A site that mixes leucines with lysines and acidic residues, spread over strands, loops and a short helical stretch, poses an awkward problem: a binder has to cover greasy surface without stranding charges or backbone groups away from water. Here the site belongs to a pentapeptide repeat-containing protein from Christiangramia, and the binder is a 126-residue nanobody.

Target: MGLSFDQCEMFGFNFKAQNGIFDHSSFYKVRLPGFQAQNCSFKNVDFTEAILKEAHFKGSDFTNAIFERTELEKADLLNTSNLRLDPEVNLIKQAKLDLEALPGLLTKFSLNIKQ

Starting nanobody: DVQLVESGGGLVQAGGSLRLSCAASGFTDSNSVMYWGRQAPGKGREWVSGIVSFNGIKAYASSVKGRFTISRDNAKNTLYLQMNNLKPEDTALYYCVKLSLGPLSDGRVVIEFDYWGQGTQVTVSS

Predicted starting complex, target first:
């Protein structure tokens, strides 16, 4: 069962989500700069228009997550799995990535031939 | 210091072909992600095709797959887009983008800079 964080402003709110399971949740238009979410599961999560600058997602799983107009500047995306980000519509400047994650920047819909 | 200059645009009849070039000057890094985007009049920007420089993995938007081919000449530091079977819907300003990657540690990178060309106009008449 998913949760909705849609449009929440987390001013003064400070939670750390280590090993959390947020599958099927929505973070639509949430503001969580510096969000601490290491080793979390974000399967089927909607991050559309979320502000996640400098978020810490190390080790997290983004299977089927939606990133549209998402602000991820300076985010720590190391050791993430299944990350797919279209750089044309998402802000990813200064994000940290594994080399193996770079094909996920070629849009989530264009890699159907890769084995 | 990196400057991207596109060329090869022009007016072409539907069904025709064009080859776009994106020449990068001031190139010093070996790791990048490069892609072509386009913007039709009155429309938002659309990602078209991209390539990862170090392993050559390529991708295409569904609207151009099978008609467009991206390639890179490492010796000339130039990105190409071969566009075949052009349609009026392909009319747009085509621009190239380079995401330069800085080292962080073994197998890890940071996206340091994004560089944008000014674009080259492609107009496809029916």
């Amino acid at each position: 069962m998913g949760l909705s964080f849609d449009q929440c402003e987390m001013f003064g709110f400070n939670f750390k989500a280590q090993n959390g399971i947020f599958d099927h949740s929505s973070f639509y238009k949430v503001r969580l700069p510096g969000f601490q979410a290491q080793n979390c599961s974000f399967k089927n999560v909607d991050f559309t228009e979320a502000i996640l600058k400098e978020a810490h997602f190390k080790g997290s799983d983004f299977t089927n997550a939606i990133f549209e107009r998402t602000e991820l500047e300076k985010a720590d995306l190391l050791n993430t799995s299944n990350l797919r980000l279209d750089p044309e519509v998402n802000l990813i400047k200064q994000a940290k990535l594994d080399l193996e994650a770079l094909p996920g920047l070629l849009t989530k819909f264009s890699l159907n031939i890769k084995q | 210091d990196v400057q991207l200059v596109e060329s090869g645009g022009g007016l072409v009849q539907a069904g025709g072909s064009l080859r776009l070039s994106c020449a990068a000057s001031g190139f010093t890094d070996s790791n990048s992600v490069m892609y072509w985007g386009r913007q039709a009049p009155g429309k938002g920007r659309e990602w078209v095709s991209g390539i990862v420089s170090f392993n050559g993995i390529k991708a295409y938007a569904s609207s151009v797959k099978g008609r467009f081919t991206i390639s890179r000449d490492n010796a000339k530091n130039t990105l190409y887009l071969q566009m075949n079977n052009l349609k009026p819907e392909d009319t747009a300003l085509y621009y190239c983008v380079k995401l330069s990657l800085g080292p962080l540690s073994d197998g890890r990178v940071v996206i340091e800079f994004d560089y944008w060309g000014q674009g080259t106009q492609v107009t496809v008449s029916s």

All structures and binding effects are computed, not measured, and may be mistaken. Numbering is sequential along each chain, with no antibody scheme. Every replacement is in the binder, and each mutant is built on the template, meaning the best design so far. The starting design has no reliable bound pose.

The first mutant is Val109→Ile in CDR3, where no contacts can yet be assigned. The predicted hold on the target is looser, so valine stays. The mutant has no reliable pose either, so contacts cannot explain the difference.

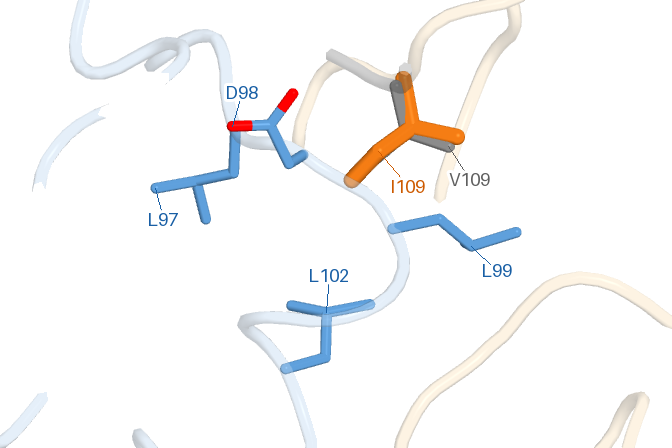
Val109→Ile, with the old side chain gray, the new one orange, and target Leu97, Asp98, Leu99 and Leu102 blue. The close-ups each come from a single predicted structure, whose polar contacts are dashed; the description keeps to bonds found in a majority of the models.

Lys58→Ser/Gly107→Lys alters CDR2 and CDR3, again with no prior contacts to go on. The way I read the prediction, this is a large gain for binding, and it becomes the template. A pose emerges in which Ser58 grazes target Leu106 and Asn112, while Lys107 hydrogen-bonds to target Leu99, backbone to backbone. Serine may relieve crowding, and losing glycine may steady the loop, but the credit cannot be divided.

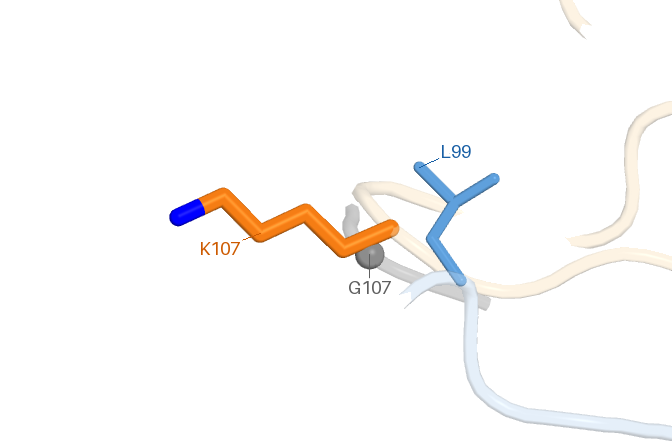
Gly107→Lys beside target Leu99.

Asp29→Ser/Leu101→Gly replaces a CDR1 aspartate with no lasting target contact and a CDR3 leucine resting on target Leu102. It is predicted to be a far poorer binder than the template. No convincing pose remains. I suspect the lost leucine contact, though the serine could contribute.

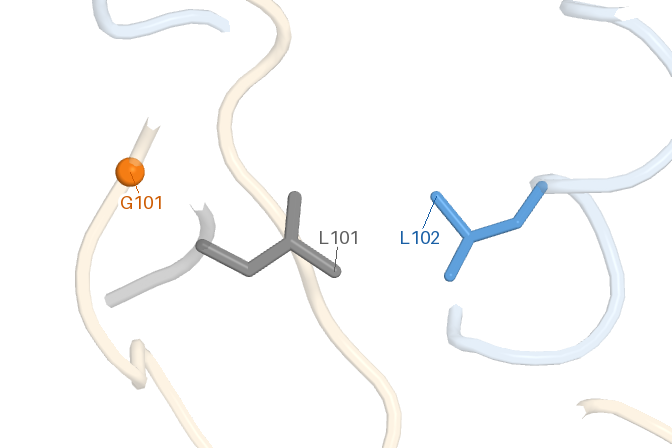
Leu101→Gly, drawn on the template's pose, with target Leu102.

Lys107→Glu/Ile111→Ser changes the backbone partner of target Leu99 and a CDR3 isoleucine that lies against target Ile92 and Leu97 while pairing with the backbone of target Gln94 and Ala95. Introducing both is expected to lower binding sharply. The placement becomes uncertain, perhaps because serine cannot cover the hydrophobic patch, perhaps also because of the charge reversal.

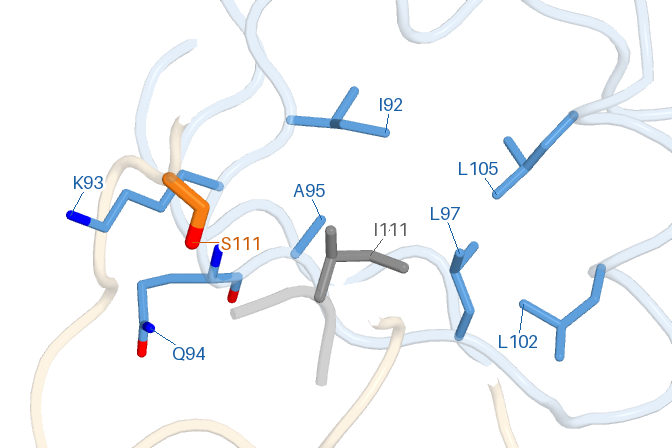
Ile111→Ser, drawn on the template's pose, with target Ile92, Gln94, Ala95 and Leu97.

Next is Arg108→Lys/Phe113→Gly in CDR3. Arg108 forms a salt bridge with target Asp98, leans on target Leu78 and sits near the like charge of target Lys58; Phe113 just brushes target Lys93. Modelled engagement is greatly reduced, and no dependable pose is found. Lysine keeps the charge but lacks arginine's flat, multidentate head, and glycine loosens the backbone, so either could be responsible.

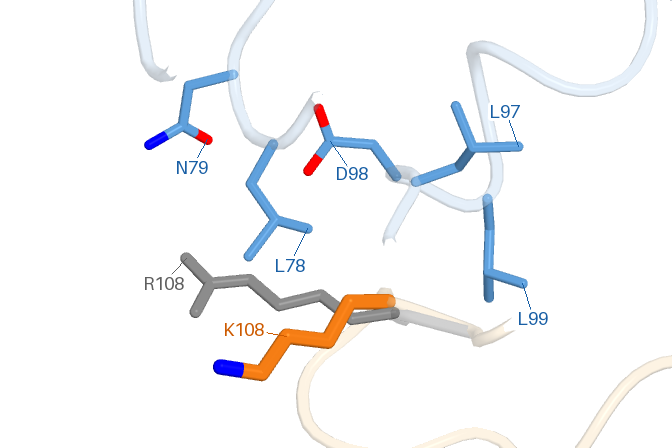
Arg108→Lys near target Leu78, Asn79 and Asp98.

Ile51→Arg/Leu101→Ala involves a CDR2 residue in marginal contact with target Leu106 and the leucine that meets target Leu102. Predicted binding is far worse than the template's, with no clear pose. Alanine may be too short to reach its partner, or the bulky, charged arginine may disturb CDR2.

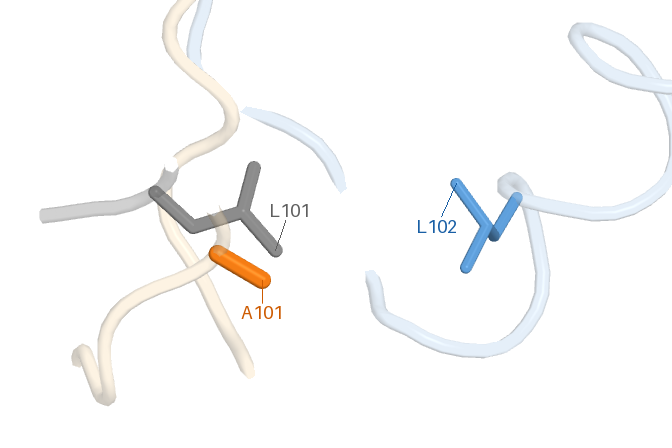
Leu101→Ala beside target Leu102.

Val110→His changes a CDR3 residue that rests against target Gln94. The computed hold is much looser, and the binder cannot be placed reliably. Valine favors an extended backbone, so my guess is that a polar ring suits this stretch of the loop less well.

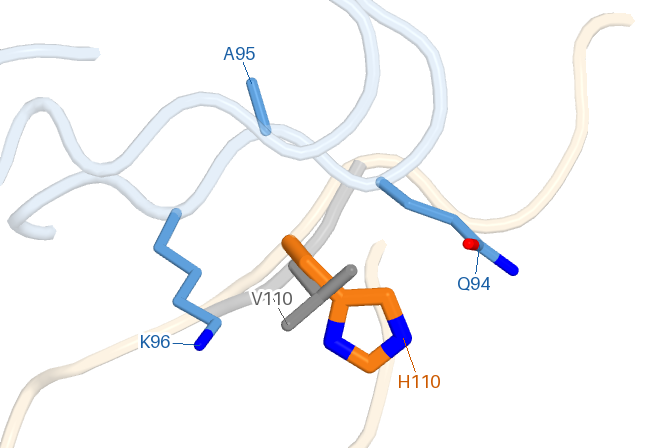
Val110→His with target Gln94, Ala95 and Lys96.

Val110→Met/Ile111→Val alters that same contact with target Gln94, along with the neighbor covering target Ile92 and Leu97. I read this as a predicted gain, and both replacements are carried forward. Met110 still meets target Gln94. Val111 keeps the backbone bonds and now touches target Ile92 and Lys93, while binder Ala59 picks up target Phe109. Flexible methionine may fit where histidine did not, or the smaller valine may seat the loop better.

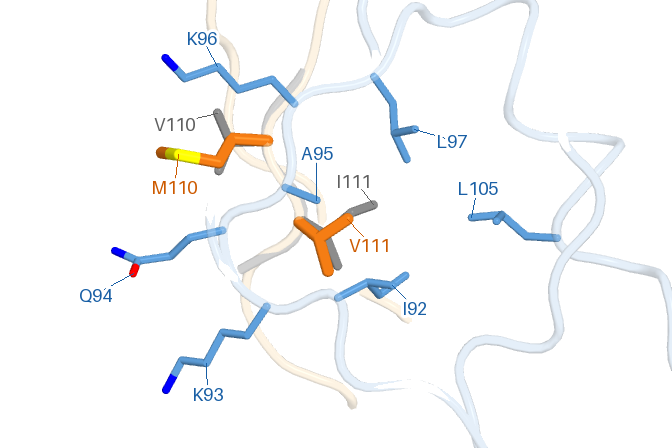
Val110→Met/Ile111→Val along target Ile92 to Leu97.

Ile57→Asp/Leu101→Gly replaces the CDR2 side chain lying on target Pro103 and the CDR3 one on target Leu102. The prediction is a far poorer binder than the template, without a trustworthy pose. Stripping two hydrophobic contacts from the helical stretch is a plausible cause.

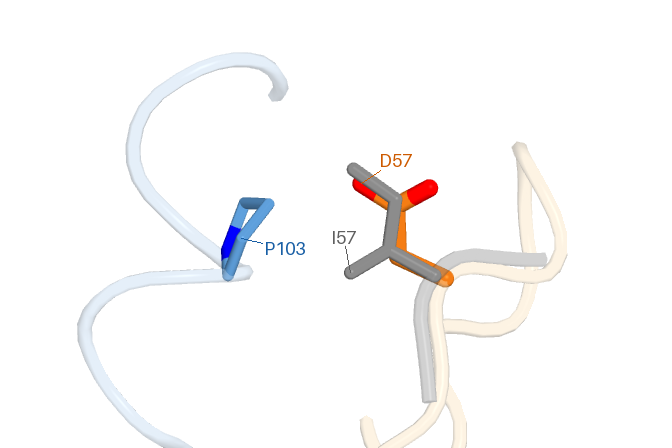
Ile57→Asp, drawn on the template's pose, with target Pro103.

In Tyr35→Leu/Val111→Gln, the outgoing CDR1 tyrosine touches target Leu106, Lys108 and Phe109, and the valine sits on target Ile92 and Lys93. The pair is expected to lower binding greatly. The pose is no longer defined. Leucine lacks the ring and hydroxyl, and glutamine brings an amide to a greasy spot; either might be costly.

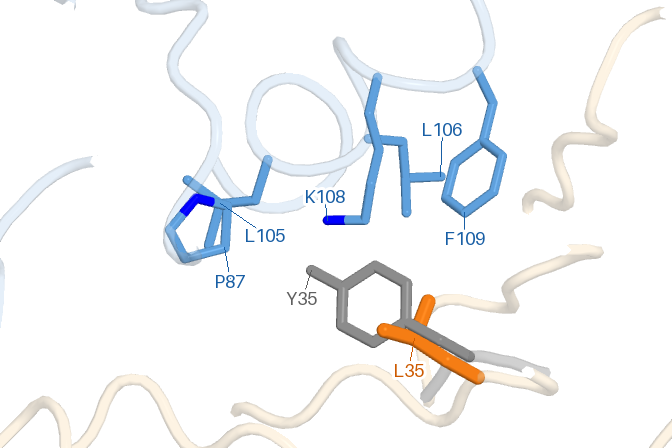
Tyr35→Leu, drawn on the template's pose, with target Leu105, Leu106, Lys108 and Phe109.

Phe113→Glu replaces a ring that by now lies against target Lys93. Modelled engagement improves, and this is the new template. Glu113 keeps that contact and adds a salt bridge to the lysine, which probably explains the gain. Elsewhere, framework Trp47 of the binder gains a hydrogen bond to target Glu88.

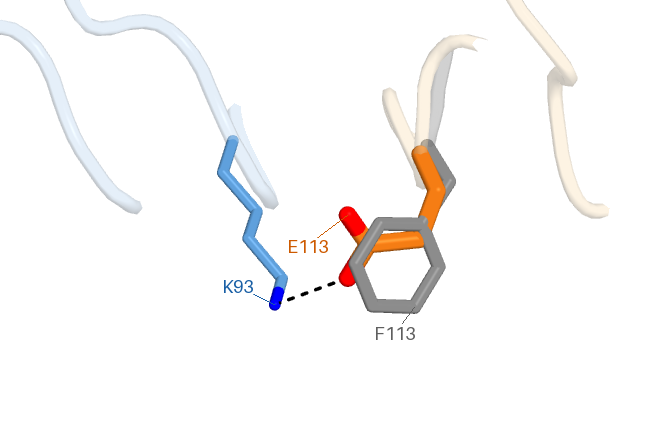
Phe113→Glu beside target Lys93.

Lys107→Glu, now alone, changes a residue that both rests on target Leu99 and bonds to its backbone. Predicted binding is worse than the template's. The backbone bond survives, but the packing goes. Binder Tyr35 also loses target Leu106 and Phe109, and binder Trp47 trades its bond to target Glu88 for contact with target Leu106. Repulsion from nearby target Glu100 might be shifting the binder.

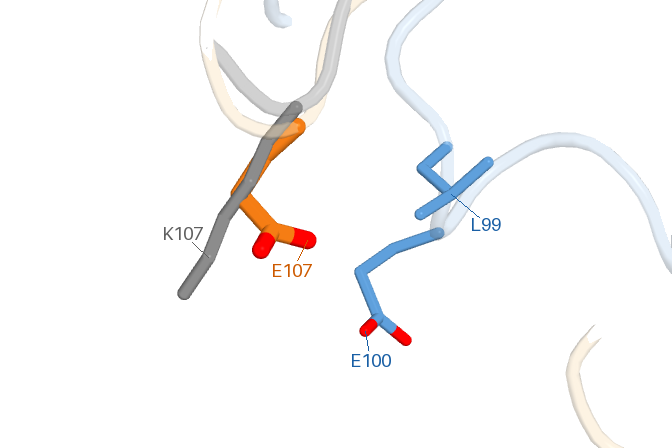
Lys107→Glu with target Leu99 and Glu100.

Val109→Ile/Val111→Ile enlarges two valines. The first pairs with the backbone of target Leu97 and nestles against that residue and target Leu99; the second covers target Ile92 and Lys93. The predicted hold is far looser, with no credible pose. An earlier template accommodated Ile111, so I lean toward crowding at position 109.

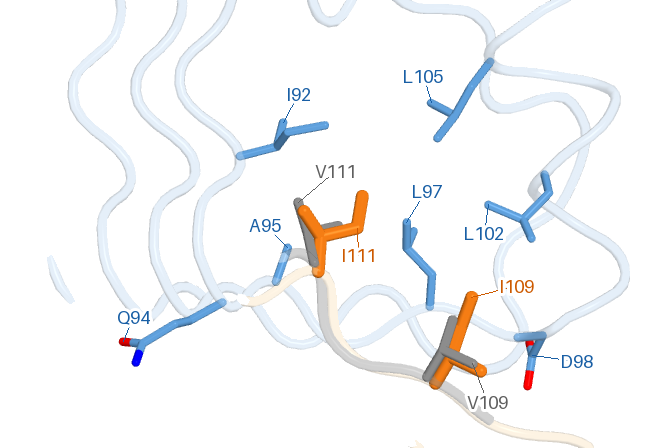
Val109→Ile/Val111→Ile with target Ile92, Ala95, Leu97 and Leu102.

Asn31→Glu/Gly50→Met changes a CDR1 residue touching target Leu99 and a CDR2 glycine skimming target Leu106 and Phe109. As I see it, the prediction is a heavy loss for binding. No settled pose results. There may be no room for methionine, or glutamate may sit badly beside a leucine.

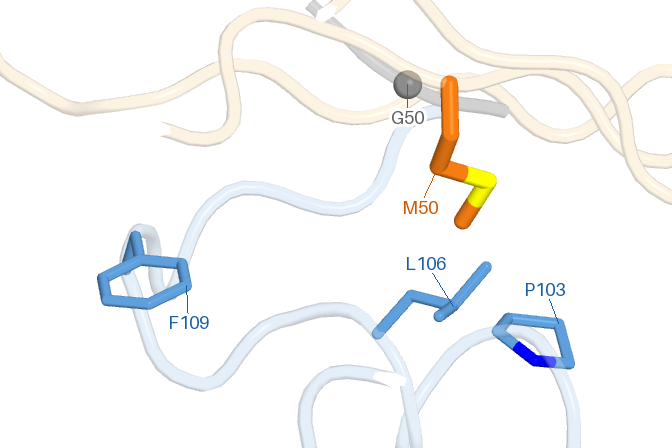
Gly50→Met with target Pro103, Leu106 and Phe109.

Val109→Ile returns by itself, at the contact with target Leu97 and Leu99. It is computed to be a far poorer binder than the template, and the pose is lost. One extra carbon is therefore enough, which suggests a tight space where added bulk pries the paired backbones apart.

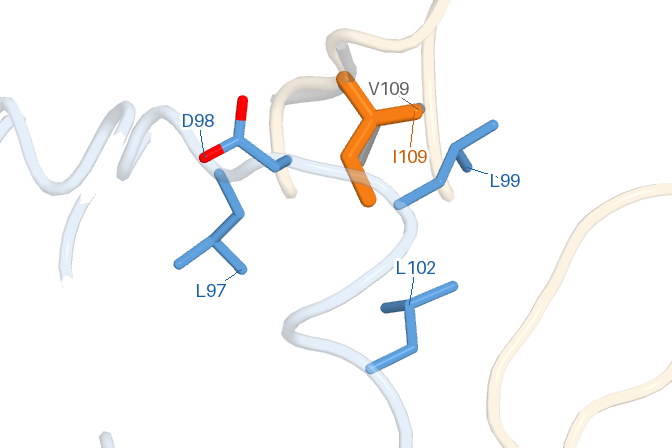
Val109→Ile with target Leu97, Asp98, Leu99 and Leu102.

Ile57→Asn/Ser58→His alters the contact with target Pro103 and a residue bonded to the backbone of target Asn112. Predicted binding is worse than the template's. His58 keeps the backbone bond, and Asn57 touches target Pro103 and Ile113 and hydrogen-bonds to the backbone of target Lys114. However, binder Tyr35 loses target Leu106 and Phe109, and binder Trp47 loses its bond to target Glu88. These losses seem to outweigh the local additions.

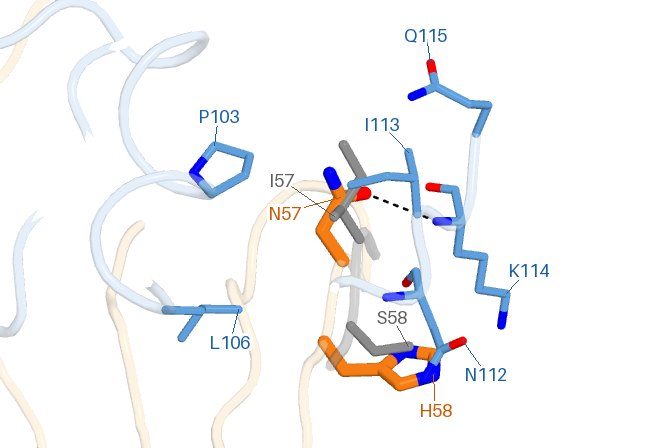
Ile57→Asn/Ser58→His with target Pro103, Asn112, Ile113 and Lys114.

The best design overall carries Lys58→Ser/Gly107→Lys/Val110→Met/Ile111→Val/Phe113→Glu. It is predicted to bind far better than the start, with moderate confidence in its modelled interface.

Final nanobody: DVQLVESGGGLVQAGGSLRLSCAASGFTDSNSVMYWGRQAPGKGREWVSGIVSFNGISAYASSVKGRFTISRDNAKNTLYLQMNNLKPEDTALYYCVKLSLGPLSDKRVMVEEDYWGQGTQVTVSS

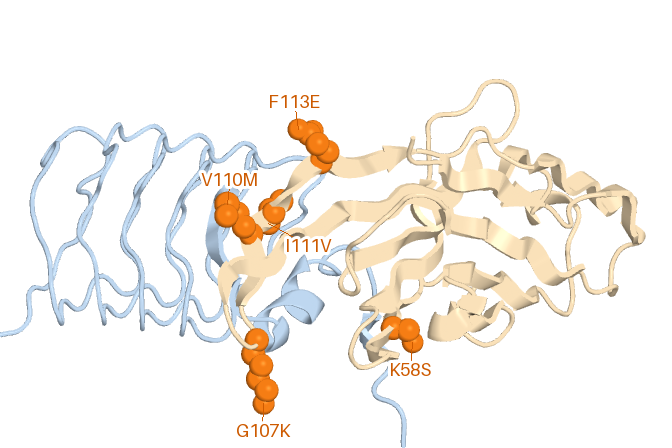
The final complex, target pale blue and binder pale orange, with side chains that differ from the start as orange spheres.

The predictions favor a CDR3 that runs along the target's strand, making backbone hydrogen bonds from binder positions 107, 109 and 111. They prefer lysine over glutamate at 107, valine over isoleucine at 109, and Met110 together with Val111. Complementary charges flank this stretch, with binder Arg108 on target Asp98 and binder Glu113 on target Lys93.

The target's helical stretch and the following loop take hydrophobic or aromatic cover from binder Val33, Tyr35, Val52, Phe54, Ile57 and Leu101. Binder Ser58 and Tyr60 pair with the backbone of target Asn112 and Ser110, while binder Arg45 and Trp47 engage target Glu88.

The clearest things to avoid in the binder are Ile109, His110 and Glu107, each unfavorable alone. Shrinking Leu101, making 57 or 111 polar, replacing Tyr35 or Arg108, and enlarging Gly50 also look risky, although that evidence comes only from paired replacements.